# Replacements in a minibinder against a YdhG-like protein

The target is a YdhG-like domain-containing protein from Erysipelotrichales.

Target sequence: MWQCPKCKRVFKRKNQSHYCGEKPTTIDEYIARQEKEIQPLLIELKDIINKAIPEAKATIAWGMPTWKNNDNIIHFAVNKNDISLYPGKEAVLFFHDHLSDYKVHNGVIKILFTQPLSEKLITKIAKWCYLQDINQE

Starting binder sequence: SKFDEAAVKKLAERIVELQRKKGIVGMSNKDDYYDAFDQYVEENPEDASNYDEEDEDDEQEFIDMFFVFSLEYDKNNR

The predicted pose of the binder on its target:
């Protein structure tokens, strides 16, 4: 058993990773809780997705930044050294030939904090995901 | 993969169903993901040589896979 010295919650594993503090309810609040050095990158990512799919609701779902319309369309999460972009398996497969610069697996695109964001690629992915969402019959 | 995908998928499906019984739509915080990893480790001790449960990168690889399976299940089983 290990007690976090910051939030005082008790966990099974020493130094167990956890959400330490109050849950964010907006994407801006989520970003503001991250390390200051990466906040500009996260704001850029949010702005790219917002611009790409302005009709989608930007919110928190599944504990992470989420864009939603009929369903959840695309998410991202901040990790220790990278960002997980979750456009879904079908999007990763569809864009496969354009993802050579990224580590990719099982519906996840890993973006290192040291990599510049490709506005063009992220825009195309977000729009494609949105098109799948609105074309549900 | 460092993790048994079929086992991760089954765990994800089971957890999503348990959340639904509580009236929860999806995971509500990051702690749910860390708890899921702990449960995977308890249920799959023979896979321990494939990953280091104290390695944040291995933990994050699990969380990515678990989340994708959870979303997939939730979408397909409304």
């Amino acid at each position: 058993m290990w007690q976090c010295p910051k939030c005082k919650r008790v966990f099974k594993r020493k130094n167990q990773s956890h959400y330490c503090g109050e849950k964010p309810t907006t994407i801006d609040e989520y970003i503001a809780r991250q390390e200051k050095e990466i906040q500009p990158l996260l704001i850029e990512l949010k702005d790219i997705i917002n611009k790409a799919i302005p009709e989608a609701k930007a919110t928190i779902a599944w504990g992470m930044p989420t864009w939603k319309n009929n369903d959840n369309i695309i998410h991202f999460a901040v990790n220790k050294n990278d960002i997980s972009l979750y456009p879904g398996k079908e999007a990763v497969l569809f864009f496969h030939d354009h993802l050579s610069d990224y580590k990719v697996h099982n519906g996840v695109i890993k973006i290192l904090f040291t990599q510049p964001l490709s506005e063009k690629l992220i825009t195309k992915i977000a729009k494609w995901c949105y098109l799948q969402d609105i074309n549900q019959e | 993969s460092k993790f048994d995908e079929a086992a991760v998928k089954k765990l994800a499906e089971r957890i999503v169903e348990l959340q639904r019984k509580k009236g929860i739509v999806g995971m509500s915080n990051k702690d749910d993901y860390y708890d899921a990893f702990d449960q995977y480790v308890e249920e799959n001790p023979e896979d321990a040589s494939n990953y280091d449960e104290e390695d944040e990168d291995d933990e994050q690889e699990f969380i990515d896979m678990f989340f994708v399976f959870s979303l997939e299940y939730d979408k397909n089983n409304r």

Every structure and binding outcome discussed here is computed rather than measured.

## Tyrosine in place of Ser28

Our template, the best design so far, is initially the starting binder. Its loop residue Ser28 grazes the target's Lys23 and Gly63. Does tyrosine here weaken binding?

No, predicted binding looks unaffected, and the template stays. The tyrosine only brushes target Trp62, against which binder Val25 now rests instead of Met27. The loop seems merely to trade contacts.

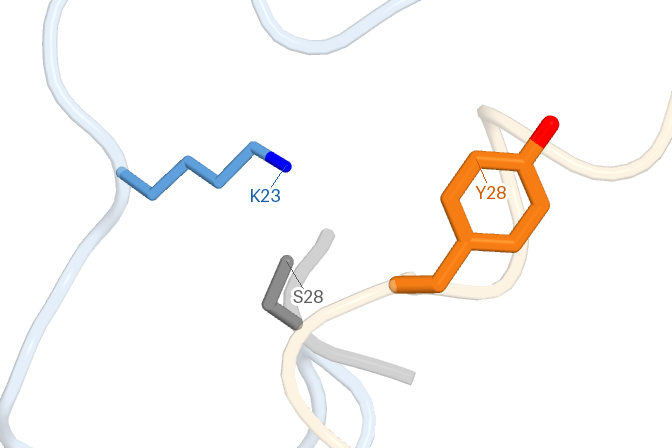
Tyrosine in place of Ser28 near target Lys23, with the old side chain gray, the new one orange and the target blue. Throughout, dashed lines are the polar contacts of just the one model drawn; the text follows the consensus of the predictions, so the two can differ.

## Methionine in place of Ser28

Take the same lightly engaged serine. Would you call methionine in its place beneficial, detrimental or neutral?

Neutral, by prediction, so serine remains. Methionine lies against target Trp62, but binder Met27 loses its packing there and binder Tyr33 loses its hydrogen bond to that tryptophan's backbone. Gains and losses may cancel.

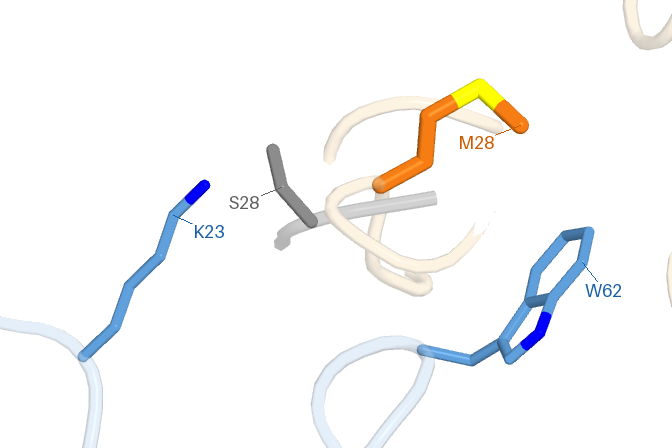
Methionine in place of Ser28, with target Lys23 and Trp62.

## Isoleucine in place of Phe67

Phe67, in the binder's fourth helix, presses against the target's Trp62, Met64, His75 and Tyr86. Would isoleucine here count as an affinity-maturing change?

Yes, predicted affinity improves greatly, and this candidate becomes the template. Of those partners, Ile67 keeps only Tyr86, while binder Leu71 reaches target Met64 and binder Lys30 reaches target Tyr19. Perhaps the bulky ring prevents the surrounding surfaces from settling together. A side chain that touches more residues does not necessarily fit better.

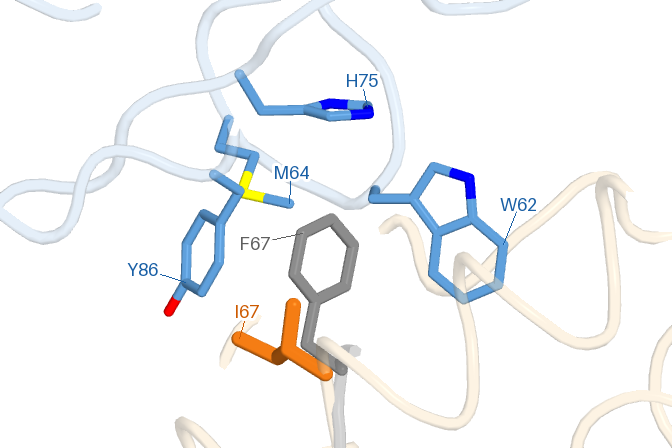
Isoleucine in place of Phe67, with target Trp62, Met64, His75 and Tyr86.

## Methionine in place of Ser28, alongside Ile67

In this template, Ser28 hydrogen-bonds to target Lys23. Do we expect methionine to be affinity-enhancing or affinity-reducing?

It is expected to be enhancing, and it is carried forward. Met28 nestles against target Trp62 and makes a backbone hydrogen bond with target Gly63, taking over both roles from binder Met27. Binder Gly26 also pairs with the backbone of Trp62. The loop probably sits better this way. Since the same replacement is neutral alongside Phe67, its value appears to depend on the rest of the interface.

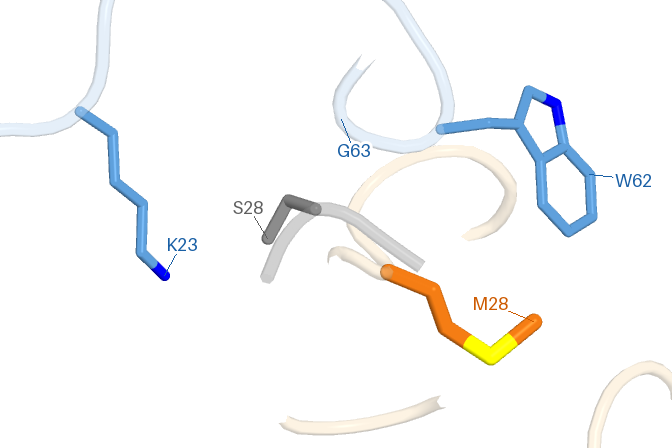
Methionine in place of Ser28, with target Lys23, Trp62 and Gly63.

## Glutamate in place of Leu18

Leu18, in the binder's first helix, has no lasting contact with the target. Does a charged glutamate here weaken binding?

No, modelled binding is about the same, and the template is unchanged. Glutamate finds no steady partner on the target either, which likely explains the indifference.

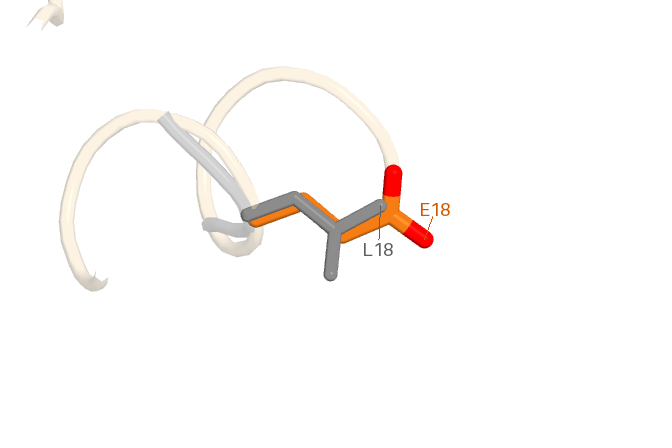
Glutamate in place of Leu18, with no target residue near enough to draw.

## Histidine in place of Asp64

Asp64, in the binder's fourth helix, hydrogen-bonds to the target's Ser84 and Tyr86, touches its Val108 and forms a salt bridge with its Lys110. Is histidine here beneficial, detrimental or neutral?

Detrimental, according to the prediction, so aspartate stays. Histidine retains only the bond to Tyr86. A compact carboxylate can accept bonds from hydroxyl groups while pairing with a lysine, a job the larger, mostly uncharged ring apparently cannot do.

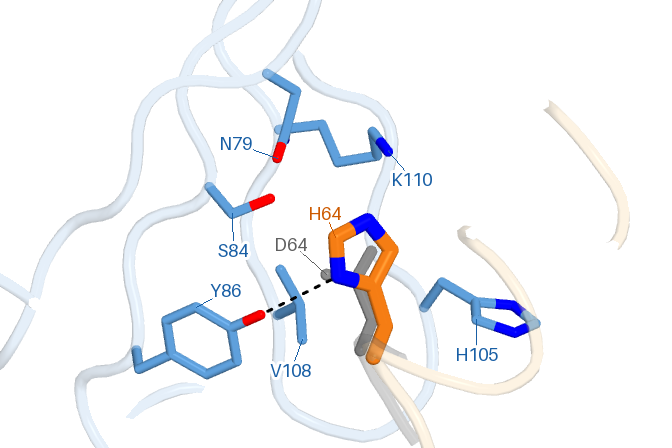
Histidine in place of Asp64, with target Asn79, Ser84, Tyr86, His105, Val108 and Lys110.

## Glutamate in place of Asp47

Asp47, in the binder's third helix, makes no consistent contact with the target. Would glutamate here mature affinity?

No, computed affinity stays flat, and we keep the template. The longer side chain carries the same charge and still engages nothing on the target.

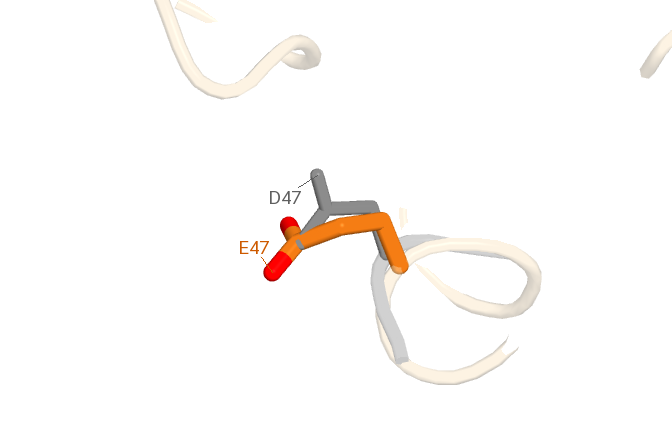
Glutamate in place of Asp47, with no target residue within drawing distance.

## Asparagine in place of Tyr34

Tyr34, in the binder's second helix, lies across the target's Arg13, Gln16 and Ser17. Should asparagine here enhance affinity or reduce it?

It is expected to do neither, and tyrosine stays. Asn34 hydrogen-bonds to Arg13 and still touches Gln16. Nearby, binder Lys30 shifts from target Ser17 to His18, and binder Asp38 loses its salt bridge with target Lys12. On this polar patch, the new contacts plausibly offset the lost ones.

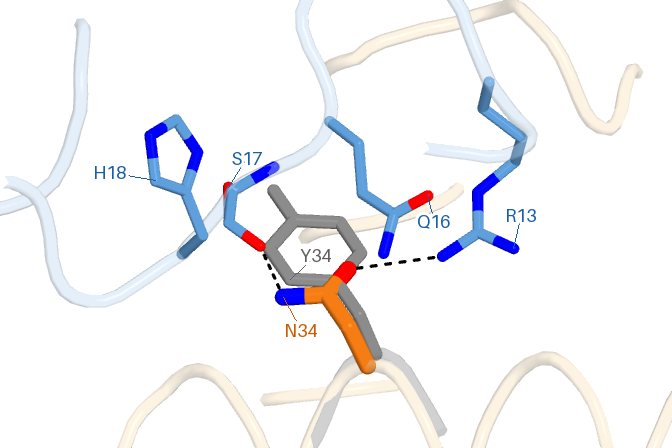
Asparagine in place of Tyr34, with target Arg13, Gln16, Ser17 and His18.

## Serine, proline, leucine and arginine in place of Met28, Asp38, Glu72 and Lys75

In the template, Met28 holds target Trp62 and Gly63, and Asp38, in the second helix, forms salt bridges with target Lys12 and Arg13. In the fourth helix, Glu72 pairs with target Lys89, while Lys75 skims target Asp71 and Gln136. Do these replacements together weaken binding?

Yes, predicted binding falls sharply, and the candidate is dropped. Ser28 has no steady target contact, Pro38 merely rests on Arg13, Leu72 scarcely reaches Lys89, and Arg75 only brushes Asp71. Lost loop packing, lost salt bridges and a proline that may distort the helix are all plausible causes, and we cannot separate them.

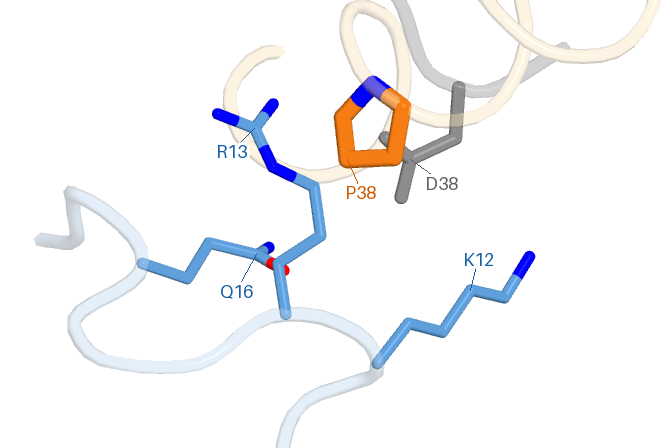
Proline in place of Asp38, with target Lys12, Arg13 and Gln16.

## Glutamate in place of Asp31

Asp31, in the binder's second helix, forms a salt bridge with target Arg9. Which word fits glutamate here: beneficial, detrimental or neutral?

Neutral is the prediction, so the template stands. Glu31 keeps the bridge and adds contact with target His18, while binder Lys30 loses its bond to target Ser17 and binder Phe37 leaves target Arg13. Preserving the charge pair may be what makes either length acceptable.

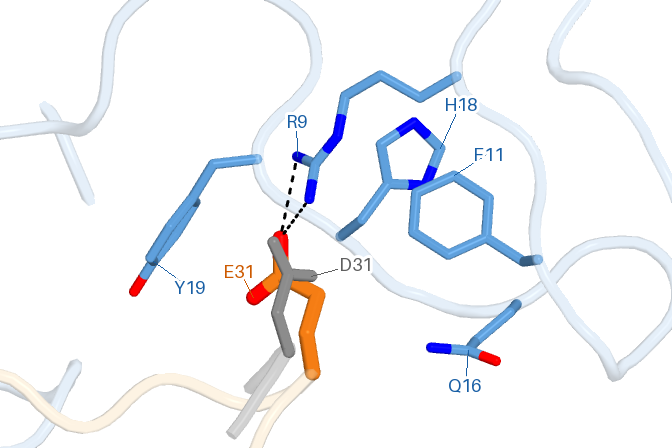
Glutamate in place of Asp31, with target Arg9, Phe11, Gln16, His18 and Tyr19.

## Asparagine in place of Glu5

Glu5, in the binder's first helix, has no stable partner on the target. Is asparagine here an affinity-maturing replacement?

No, predicted affinity holds level, and glutamate remains. Asparagine forms no lasting contact either, so the charge here seems to matter little to the interface.

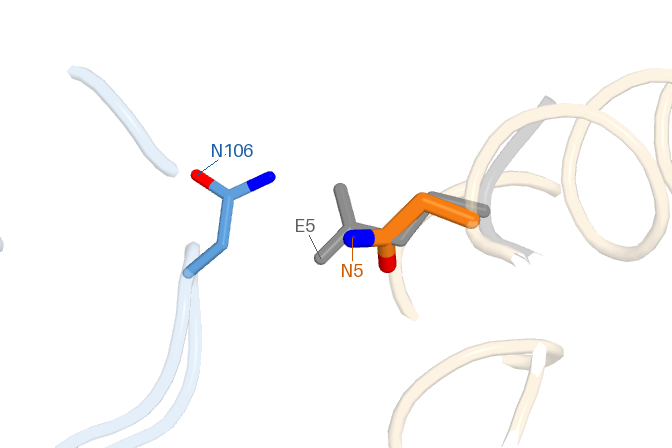
Asparagine in place of Glu5, with target Asn106.

## Aspartate, glycine, isoleucine and proline in place of Asn29, Glu46, Ser70 and Leu71

The binder's loop residue Asn29 touches target Tyr19, while its third-helix Glu46 has no steady target contact. In its fourth helix, Ser70 and Leu71 both meet target Trp62, and Leu71 also meets target His75 and Tyr86. Is this set likely to enhance affinity or reduce it?

It is expected to reduce affinity greatly, and the template stays. Asp29 gains a salt bridge with target Lys23, Gly46 remains unengaged, and Ile70 still touches Trp62, but Pro71 keeps only His75. Proline is a natural suspect, since it removes packing and lacks the backbone hydrogen a helix needs, though the other replacements may share the blame.

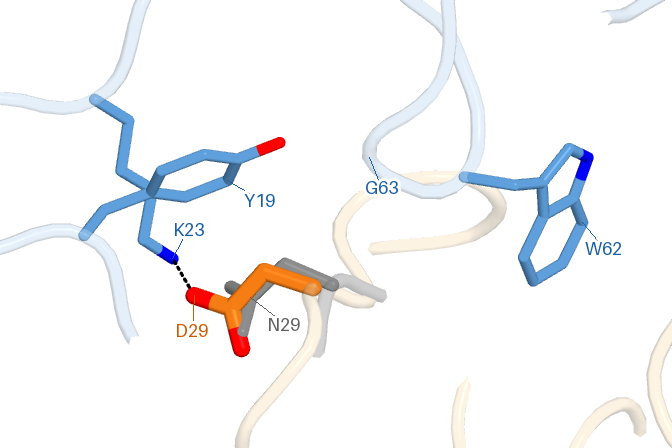
Aspartate in place of Asn29, with target Tyr19, Lys23, Trp62 and Gly63.

## Phenylalanine in place of Tyr33

Tyr33, in the binder's second helix, hydrogen-bonds to the backbone of target Trp62. Does phenylalanine, which lacks the hydroxyl, weaken binding?

No, binding looks unaffected in the prediction, and we retain tyrosine. Phe33 leans on Trp62, while binder Val16 loses touch with it. Ring packing may compensate for the missing bond.

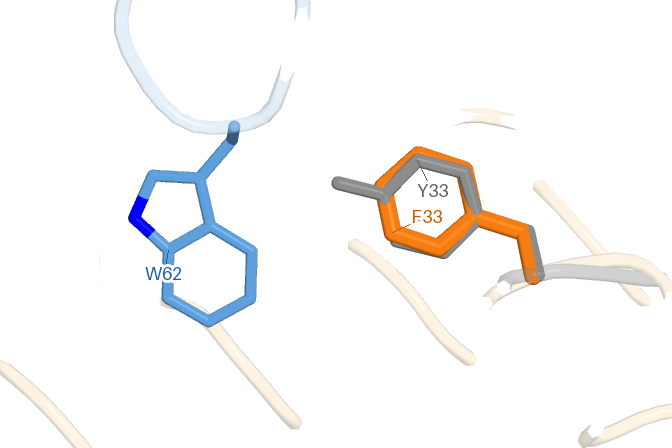
Phenylalanine in place of Tyr33, with target Trp62.

## Aspartates in place of Gly26 and Lys30, glutamine in place of Asp38, serine in place of Val68

Binder Gly26 pairs with the backbone of target Trp62, Lys30 bonds to target Ser17, and Asp38 bridges to target Lys12 and Arg13. Binder Val68, in the fourth helix, sits against target Tyr86, Lys89 and Gly107. Is the combination beneficial, detrimental or neutral?

Neutral, as computed, so none of it is kept. Asp26 adds contacts including a salt bridge with target Lys68, and Asp30 rests on target Tyr19. Gln38 hydrogen-bonds to target Arg13, and Ser68 to the backbone of target Asn106. These gains may balance the lost salt bridges and nonpolar packing.

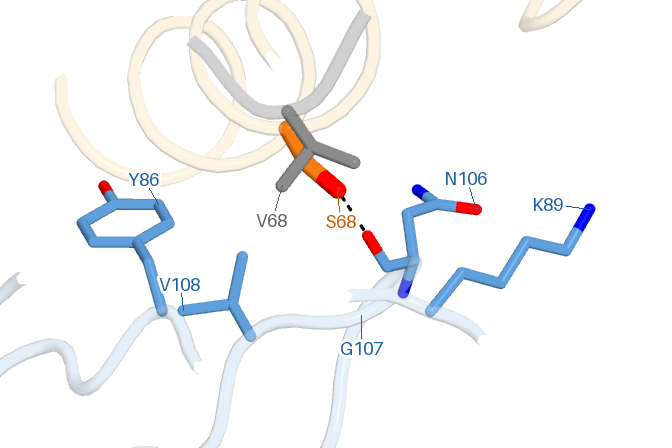
Serine in place of Val68, with target Tyr86, Lys89, Asn106, Gly107 and Val108.

## Asparagine, aspartate, phenylalanine and isoleucine in place of Lys22, Gly26, Met28 and Glu59

Lys22, in the binder's first helix, has no regular target contact. Binder Gly26 and Met28 grip the target loop containing Trp62 and Gly63, and binder Glu59, in the fourth helix, forms a salt bridge with target Arg13. Would these replacements mature affinity?

No, modelled affinity stays flat, and the template holds. Phe28 reproduces methionine's contacts, Asp26 exchanges the backbone bond for a salt bridge with target Lys23, Ile59 lies along Arg13, and Asn22 stays unengaged. One set of contacts seems to stand in for another, although opposing effects could be hidden.

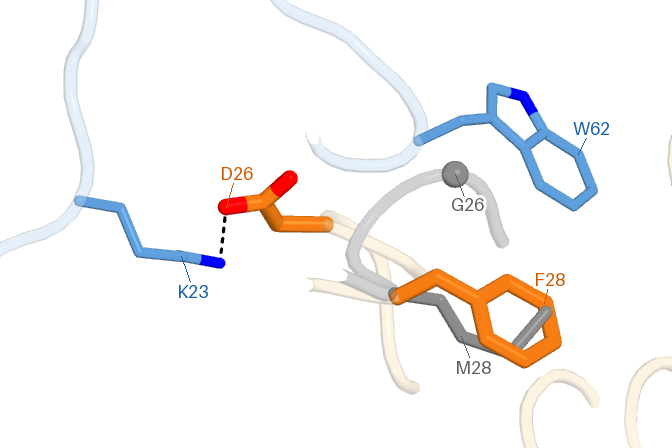
Phenylalanine in place of Met28 and aspartate in place of Gly26, with target Lys23 and Trp62.

## Arginine, glutamate, threonine and isoleucine in place of Lys10, Leu18, Asn29 and Glu59

Lys10 and Leu18, in the binder's first helix, lack steady target contacts. Binder Asn29 touches target Tyr19, and binder Glu59 pairs with target Arg13. Do you expect this candidate to have enhanced or reduced affinity?

Enhanced, by prediction, and it becomes the template. Thr29 meets both target Tyr19 and Lys23, and Ile59 lies against Arg13, while Arg10 and Glu18 remain unengaged. Binder Glu53 and Asp57 gain hydrogen bonds to target Arg13 and Asn81 respectively, though binder Glu56 loses its salt bridge with target Lys80.

Better packing may explain the gain, but no single replacement can claim it. Glu18 is neutral alone, and Ile59 also appears in a neutral combination.

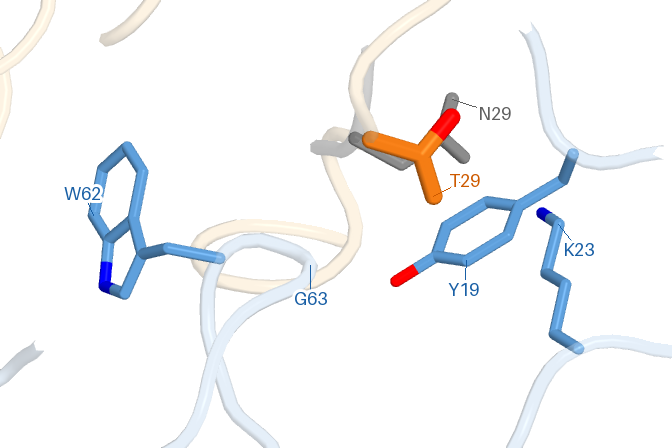
Threonine in place of Asn29, with target Tyr19, Lys23, Trp62 and Gly63.

## What does this target want from a binder?

That last candidate is the best overall, with predicted binding far better than at the start. It carries Arg10, Glu18, Met28, Thr29, Ile59 and Ile67.

Final binder sequence: SKFDEAAVKRLAERIVEEQRKKGIVGMMTKDDYYDAFDQYVEENPEDASNYDEEDEDDIQEFIDMFIVFSLEYDKNNR

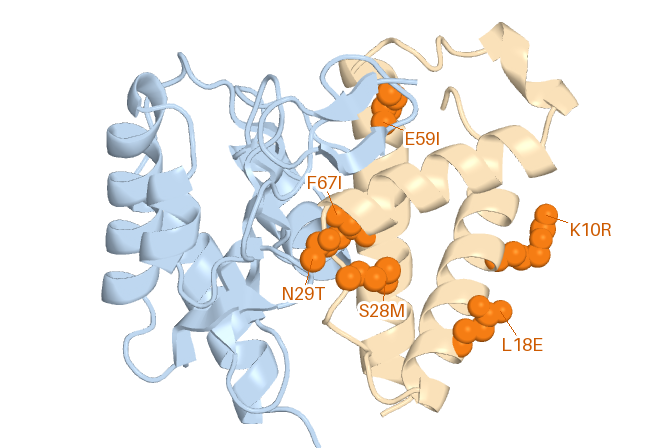
The final complex, with the target pale blue, the binder pale orange and side chains that differ from the start as orange spheres.

The predictions favor a binder that surrounds target Trp62, using Val16, Val25, Met28 and Leu71 for nonpolar packing and the loop backbone for hydrogen bonds. At binder position 67, beside target Tyr86, they strongly prefer isoleucine to phenylalanine, and methionine at 28 shows its benefit with that isoleucine present.

They also favor aspartate at binder position 64, facing target Ser84, Tyr86 and Lys110. Further acidic side chains meet the target's basic ones: binder position 31 with Arg9, 38 with Lys12 and Arg13, and 72 with Lys89. Not every salt bridge appears essential, since glutamine at 38 and isoleucine at 59 are tolerated in combinations.

Binder positions 31, 33 and 34 accept replacements that preserve or exchange contacts, while single changes at 5, 18 and 47 bring no predicted gain. The predictions argue against a bulky ring at 67, histidine at 64 and, less certainly, proline at the helical interface positions 38 and 71.